# Shaping a nanobody against an HPr domain

The target, an HPr domain-containing protein from Cellvibrionales: MIKREVIIENKLGLHARAATKLARLASRYNSRAQVYKDDKSADVKSIISLLILEARCGTSLTFEFTGNDEEIVAMEVQRLVADKFGEDS

The starting nanobody: DVQLVESGGGLVQPGGSLRLSCAASGFTFSSYDVGWFRQAPGKEREFIGGISGSGGSIYYAVSVKGRFTISRDNSKNTLYLQMNSLRPEDTAVYYCAAQALSSKDGSGLKIYWGQGTLVTVSS

Co-folded model of the target and the binder:
Amino acid sequence: MIKREVIIENKLGLHARAATKLARLASRYNSRAQVYKDDKSADVKSIISLLILEARCGTSLTFEFTGNDEEIVAMEVQRLVADKFGEDS
Amino acid sequence: DVQLVESGGGLVQPGGSLRLSCAASGFTFSSYDVGWFRQAPGKEREFIGGISGSGGSIYYAVSVKGRFTISRDNSKNTLYLQMNSLRPEDTAVYYCAAQALSSKDGSGLKIYWGQGTLVTVSS
């Protein structure tokens, strides 16, 4: 199991387009992926669960990955968040 | 096959109430995340709230929290949206959505959408 803490940096936060990119990325891998915001959690592979988190710009999230490809998916997710989900701002 | 059909939209005065229904077939709600979205003319589709399938947790967007209530009736396989204290800015087409809880090959990325039901809040 790998834990990674990230901060949402894109202006719009984890809105529909960002949530879709995140869920699509995580779904390419076998590992289970869970994300935590304070006392709320979501399956990273579910767009609707991600939207329910309401993670705005500046929100600190903790990701947990468990599986045979956990290291790769953790790295790719950290990269996507750092890249602001491909958004200019 | 998953199918969602919304109903209950219409014209209502500001401060009024409406109850929307979303009849689902082809799945059991406890196996899916479900929720409501809305789209006002010329705007992006907005997530307004939902129910997590795995925990039954219910969440609301800040813009509707305290005014809208999401509930489900598993015996009727129906999702509800009770809208109170309606405002002109709530005018939109309201969509029911459902997504499988998890999949390892990305098959759970598909969101099933209803056709939408129009809510107009105007005096």

The site centers on the target's hydrophobic helical residues I47, I48, L51 and I52. The nanobody's framework F37 and F47 rest against target L51, while its E44 forms a salt bridge with target R17. Its D33 (CDR1) and Q99 (CDR3) supply hydrogen bonds around the patch.

All structures and outcomes here come from computation, not measurement. Numbering is sequential along each chain, and substitutions are always in the nanobody. Each step modifies the working design, the best so far.

## Step 1: Y59D/A100S

Y59D/A100S is predicted to diminish binding and is dropped. In CDR2, Y59 lies against target I52, while A100 in CDR3 only grazes target S46. Aspartate is plausibly a poor partner for isoleucine, but the variant cannot be placed reliably.

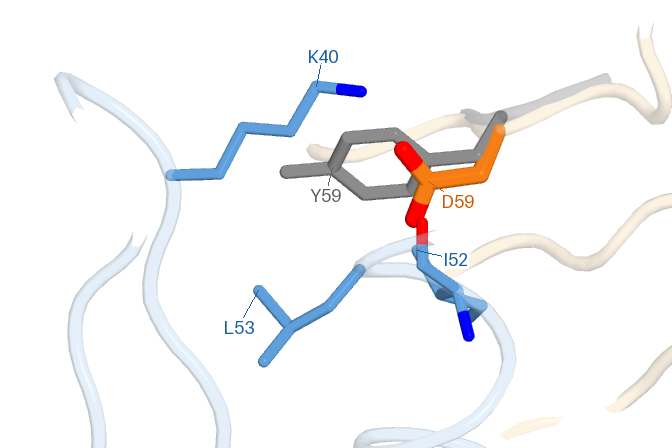
Y59D overlaid on the earlier pose near target K40, I52 and L53, with the old side chain gray, the new orange and the target blue. Only one of the repeated predictions is pictured each time, with dashes for its possible hydrogen bonds; only those that persist from model to model count as bonds in the text.

## Step 2: Q99N/S102W/G106S

The CDR3 variant Q99N/S102W/G106S is expected to be a weaker binder and is discarded. Q99 hydrogen-bonds to the backbone of target I47 and I48, whereas the other positions make little contact. The shorter asparagine may not reach, though no dependable structure confirms this.

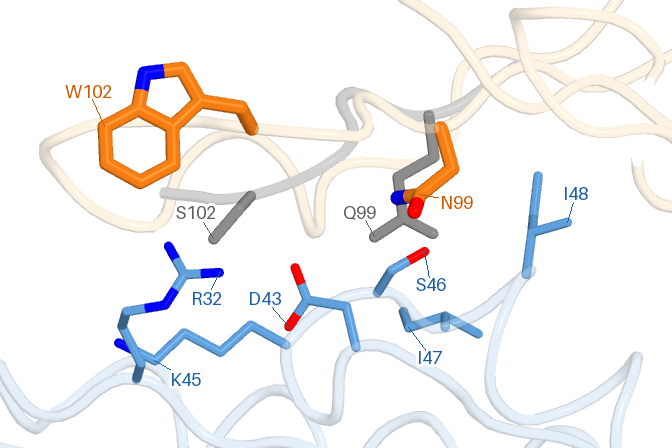
Q99N/S102W overlaid on the earlier pose, with target D43, I47 and I48.

## Step 3: S102T/L109G

S102T/L109G leaves predicted binding about the same and is not kept. Glycine removes a CDR3 side chain that lies across target A23, R24, S27 and I47. The new pose is uncertain, but that packing appears dispensable.

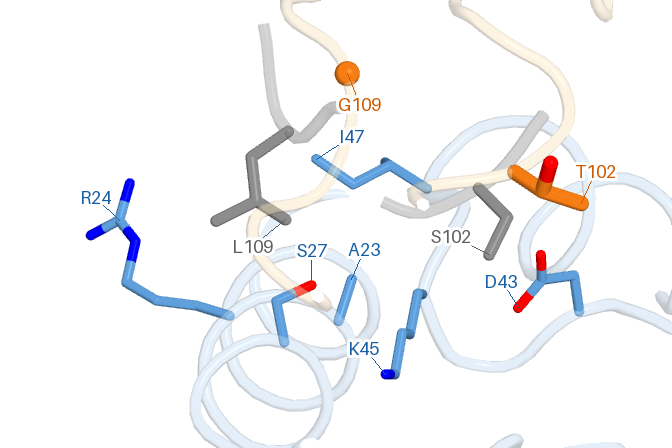
S102T/L109G overlaid on the earlier pose, with target A23, R24, S27, D43 and I47.

## Step 4: V34M/L109S

With V34M/L109S, expected binding hardly changes, so the working design stands. V34 in CDR1 only brushes target I48. Giving up the nanobody's L109 again carries no evident cost, although the new contacts are unresolved.

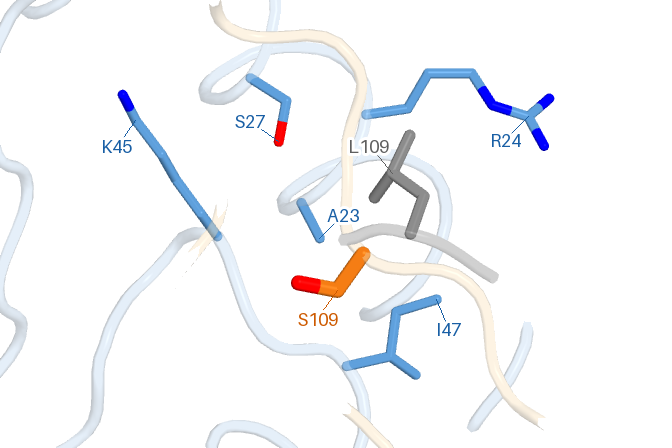
L109S overlaid on the earlier pose, with target A23, R24, S27 and I47.

## Step 5: I51M/S103L/G106I

I51M/S103L/G106I is predicted to bind about as well and is set aside. CDR2 position 51 stays marginal to target I52. In CDR3, the larger hydrophobic side chains lose faint contacts with target K45 and S27 and find no lasting partner.

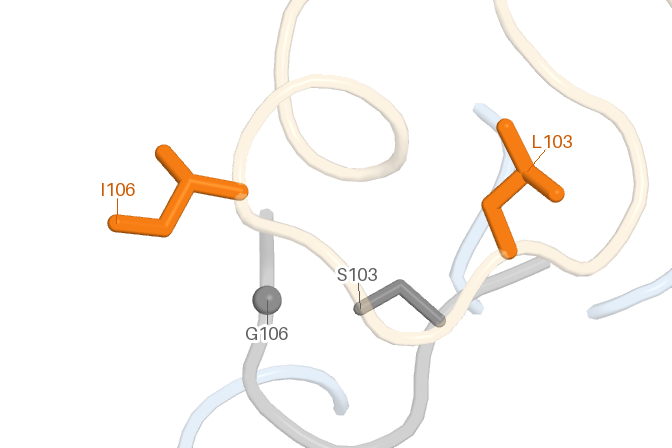
S103L/G106I with the old binder overlaid on the new pose and no target residue close enough to draw.

## Step 6: I51M/L109S

I51M/L109S is predicted to boost binding and becomes the working design. M51 still skims target I52, and S109 trades leucine's packing for a light touch on target K45. Elsewhere CDR3 gains hydrogen bonds: Q99 to the backbone of target K45, and the S102 and G106 backbones to target D43 and K45, respectively. The loop seems to resettle, but neither substitution brought a gain with its earlier partners, so neither earns sole credit.

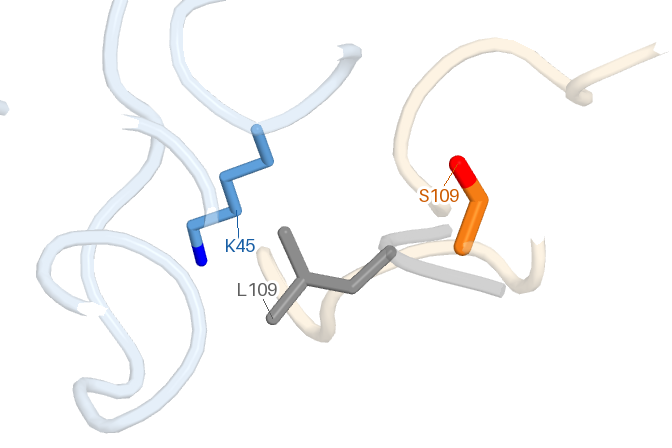
L109S near target K45, with the old binder overlaid on the new pose.

## Step 7: G50D/I111L

G50D/I111L is expected to give a far weaker binder and is dropped. G50 in CDR2 just reaches target I52, and I111 in CDR3 leans on target I48. Aspartate may force bulk and charge against the hydrophobic patch, although no trustworthy pose emerges.

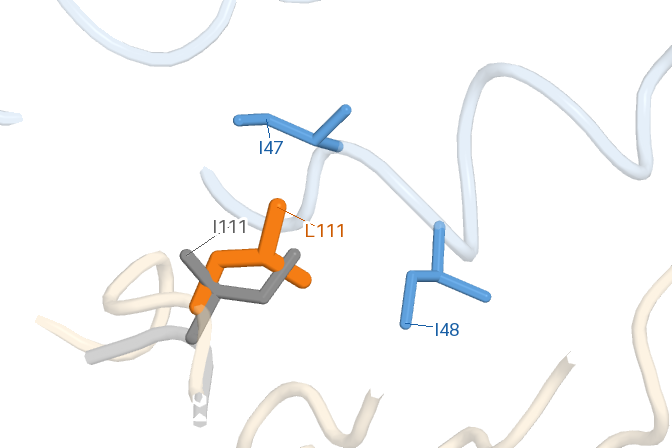
I111L overlaid on the earlier pose, with target I47 and I48.

## Step 8: S57N/L101A

S57N/L101A is expected to give a stronger binder and is carried forward. In CDR2, serine's glancing contact with target I52 gives way to asparagine packing against target K40, on a strand. The added reach may help, though trimming CDR3 position 101, still marginal to target D43, could also contribute.

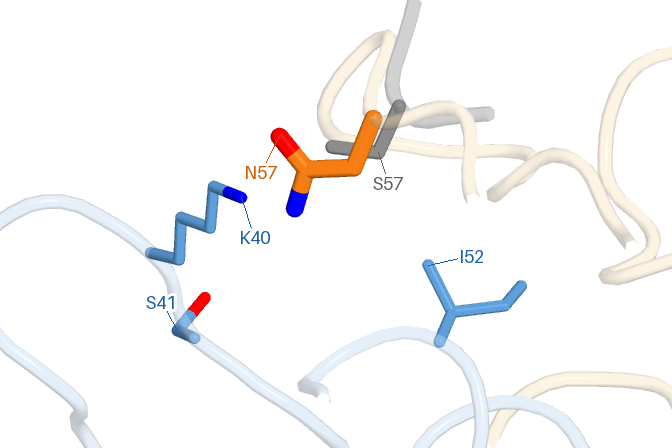
S57N with target K40, S41 and I52.

## Step 9: D33H/K104D/I111F

D33H/K104D/I111F is predicted to diminish binding sharply and is discarded. H33 keeps the packing against target I48 and S49 but loses aspartate's hydrogen bond to target S46. In CDR3, D104 gains a salt bridge with target R32, and F111 covers target I47 as well as I48. The lost bond or the bulkier rings may outweigh these additions.

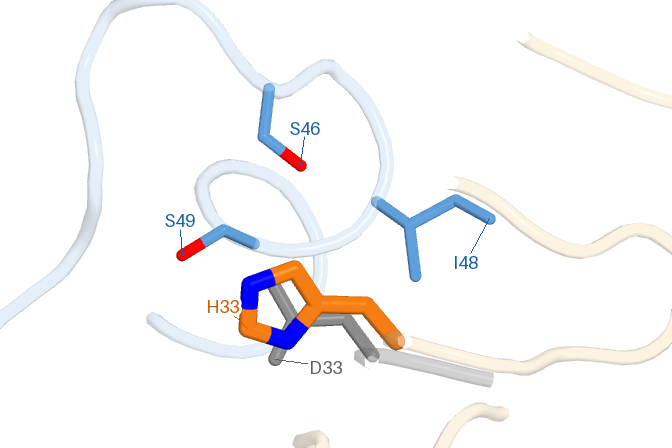
D33H with target S46, I48 and S49.

## Step 10: M51Q/Y59M

M51Q/Y59M boosts predicted binding and joins the working design. Q51 remains peripheral to target I52, and M59 lies against target I52 and E54, as tyrosine did. Flexible methionine may fit more comfortably, but the unchanged contacts do not explain the gain.

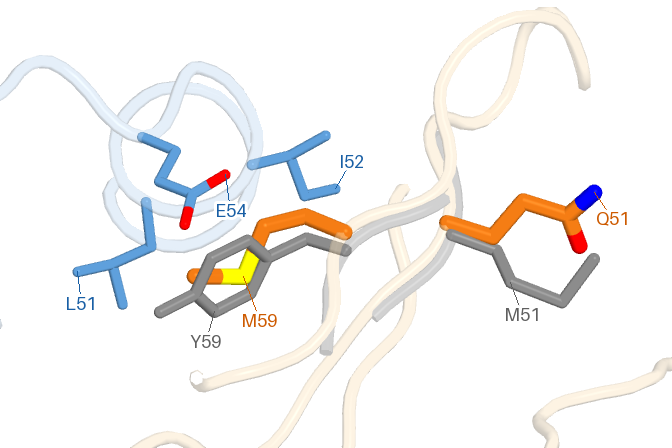
M51Q/Y59M with target L51, I52 and E54.

## Step 11: S52D/I111R

A much weaker binder is expected from S52D/I111R, which is not kept. The nanobody's S52 in CDR2 borders target I52, and its I111 rests on target I48. Both substitutions bring charge toward hydrophobic surface, a likely penalty, though the variant's placement is uncertain.

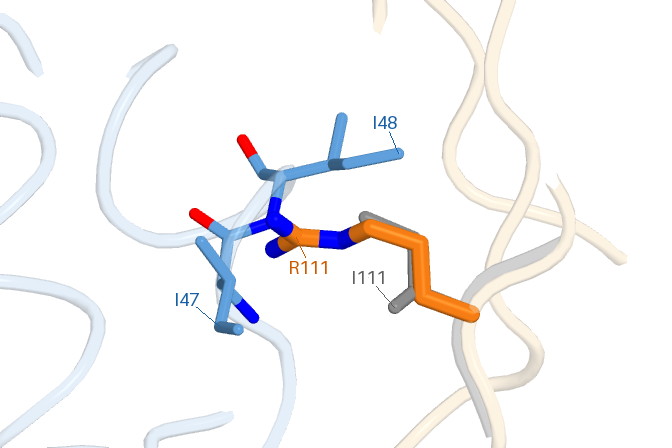
I111R overlaid on the earlier pose, with target I47 and I48.

## Step 12: N57L/G108R

N57L/G108R diminishes predicted binding, so the working design stands. L57 keeps contact with target K40 and adds target I52. In CDR3, R108 presses on target S27, which glycine only grazed, but comes close to target R24. Repulsion between the arginines may outweigh the extra packing.

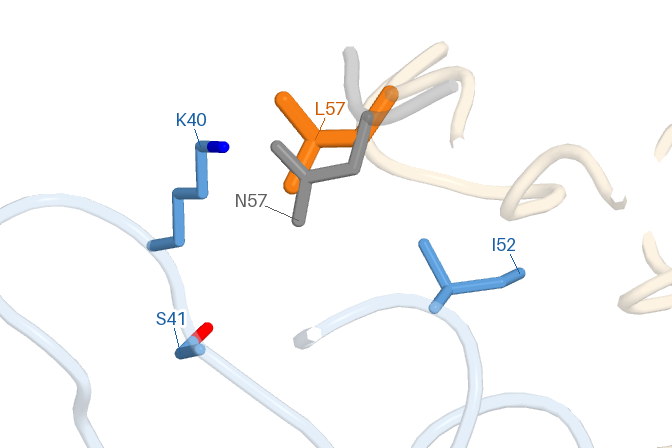
N57L with target K40, S41 and I52.

## Step 13: Q51I/D105S/K110P

Q51I/D105S/K110P is predicted to boost binding and is adopted. The restored I51 still skims target I52. In CDR3, S105 extends a light contact with target N30 to R32 and K45, while position 110 remains without a steady partner.

Nanobody D33 switches its hydrogen bond from target S46 to S49 and meets target I52, while nanobody F37 leaves target L51. The backbone bond to target D43 passes from nanobody S102 to S103. The benefit may be indirect, perhaps through proline restricting the loop.

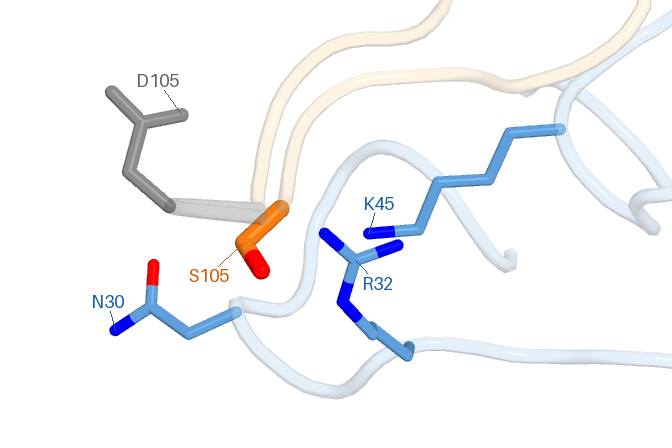
D105S with target N30, R32 and K45.

## Step 14: S31L/S105G/I111L

The S31L/S105G/I111L variant is expected to be a stronger binder and becomes the working design. CDR1 position 31 still has no stable contact, and G105 keeps serine's faint ones. L111 holds target I48 but releases I47. Nanobody F37 gains target I48, and nanobody Q99 loses a hydrogen bond to target S46.

No contact clearly explains the gain. Leucine's acceptance at 111 does suggest that G50D was the liability in step 7, although the background differs.

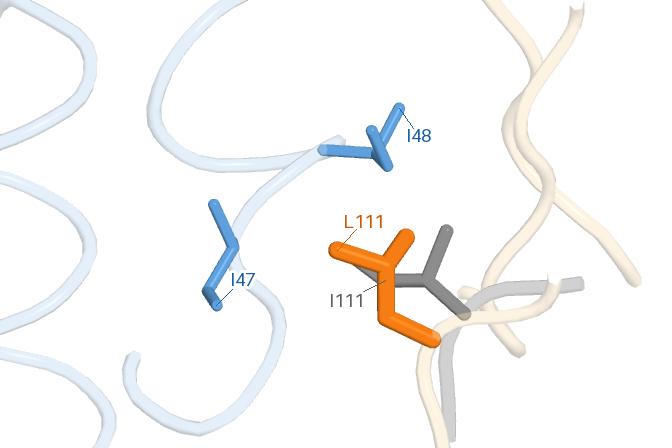
I111L with target I47 and I48.

## Step 15: I51L/S102R

I51L/S102R is predicted to diminish binding and is dropped. L51 stays marginal to target I52. Where S102 brushed target D43, arginine approaches target R32, probably repelling it. Nanobody F37 also loses target I48, and new hydrogen bonds from nanobody D33 and Q99 to the target's S49 backbone and S46 apparently do not compensate.

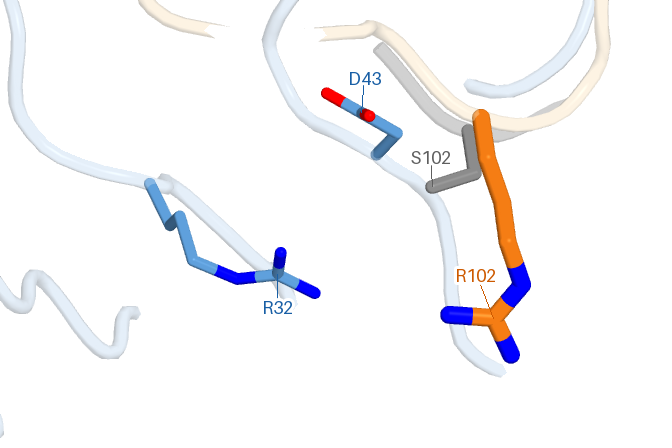
S102R with target R32 and D43.

## Step 16: M59W/S103T/G106I

M59W/S103T/G106I is expected to make a far weaker binder and is discarded. W59 retains methionine's packing and adds a hydrogen bond to target E54. However, T103 loses serine's bonds to target D43 and packing against K45, and I106 loses glycine's backbone bonds to target N30 and K45. Nanobody D33 and F37 also shed packing.

Branched side chains may distort CDR3. G106I seemed tolerated in step 5, before these loop bonds formed.

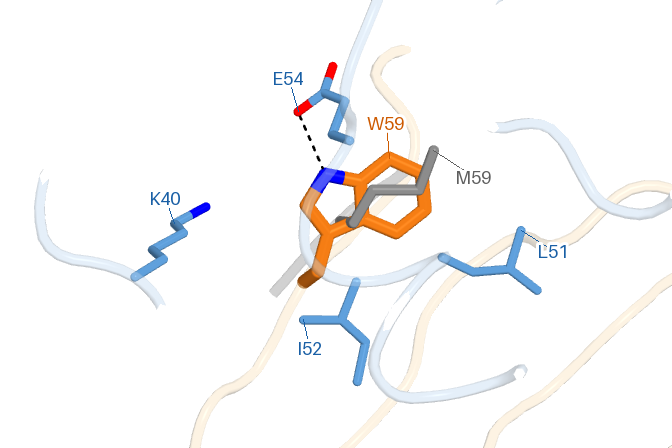
M59W with target K40, L51, I52 and E54.

## The final design

The best design comes from step 14 and is expected to be a far stronger binder than the start. It carries S31L/S57N/Y59M/L101A/D105G/L109S/K110P/I111L.

Its sequence: DVQLVESGGGLVQPGGSLRLSCAASGFTFSLYDVGWFRQAPGKEREFIGGISGSGGNIMYAVSVKGRFTISRDNSKNTLYLQMNSLRPEDTAVYYCAAQAASSKGGSGSPLYWGQGTLVTVSS

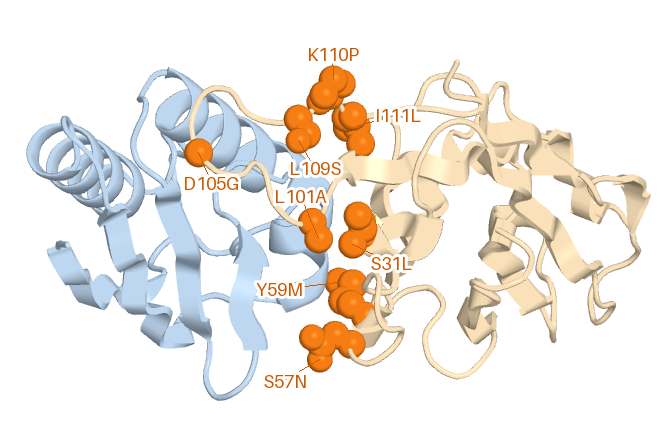
The final complex, with the target pale blue, the nanobody pale orange and side chains that differ from the start as orange spheres.

## What this target wants

The predictions favor hydrophobic cover for target I48, L51 and I52, supplied by nanobody F37, F47, M59 and L111. Around it they favor well-placed polar groups: the nanobody's D33 at target S49, its Q99 at the target's I47 and I48 backbone, its E44 at target R17 and its N57 at target K40.

In CDR3 they favor small residues. A100, S103, G106 and G108 use their backbones to hydrogen-bond with target S46, D43, N30, K45 and S27, and position 109 needs no large side chain.

Because the substitutions came in groups, the cautions are inferences. Avoid new charges beside the hydrophobic patch (nanobody positions 50, 52, 59 and 111), arginines facing target R24 or R32, replacing nanobody D33 or Q99, and branched residues at 103 and 106 once the loop's hydrogen bonds are in place.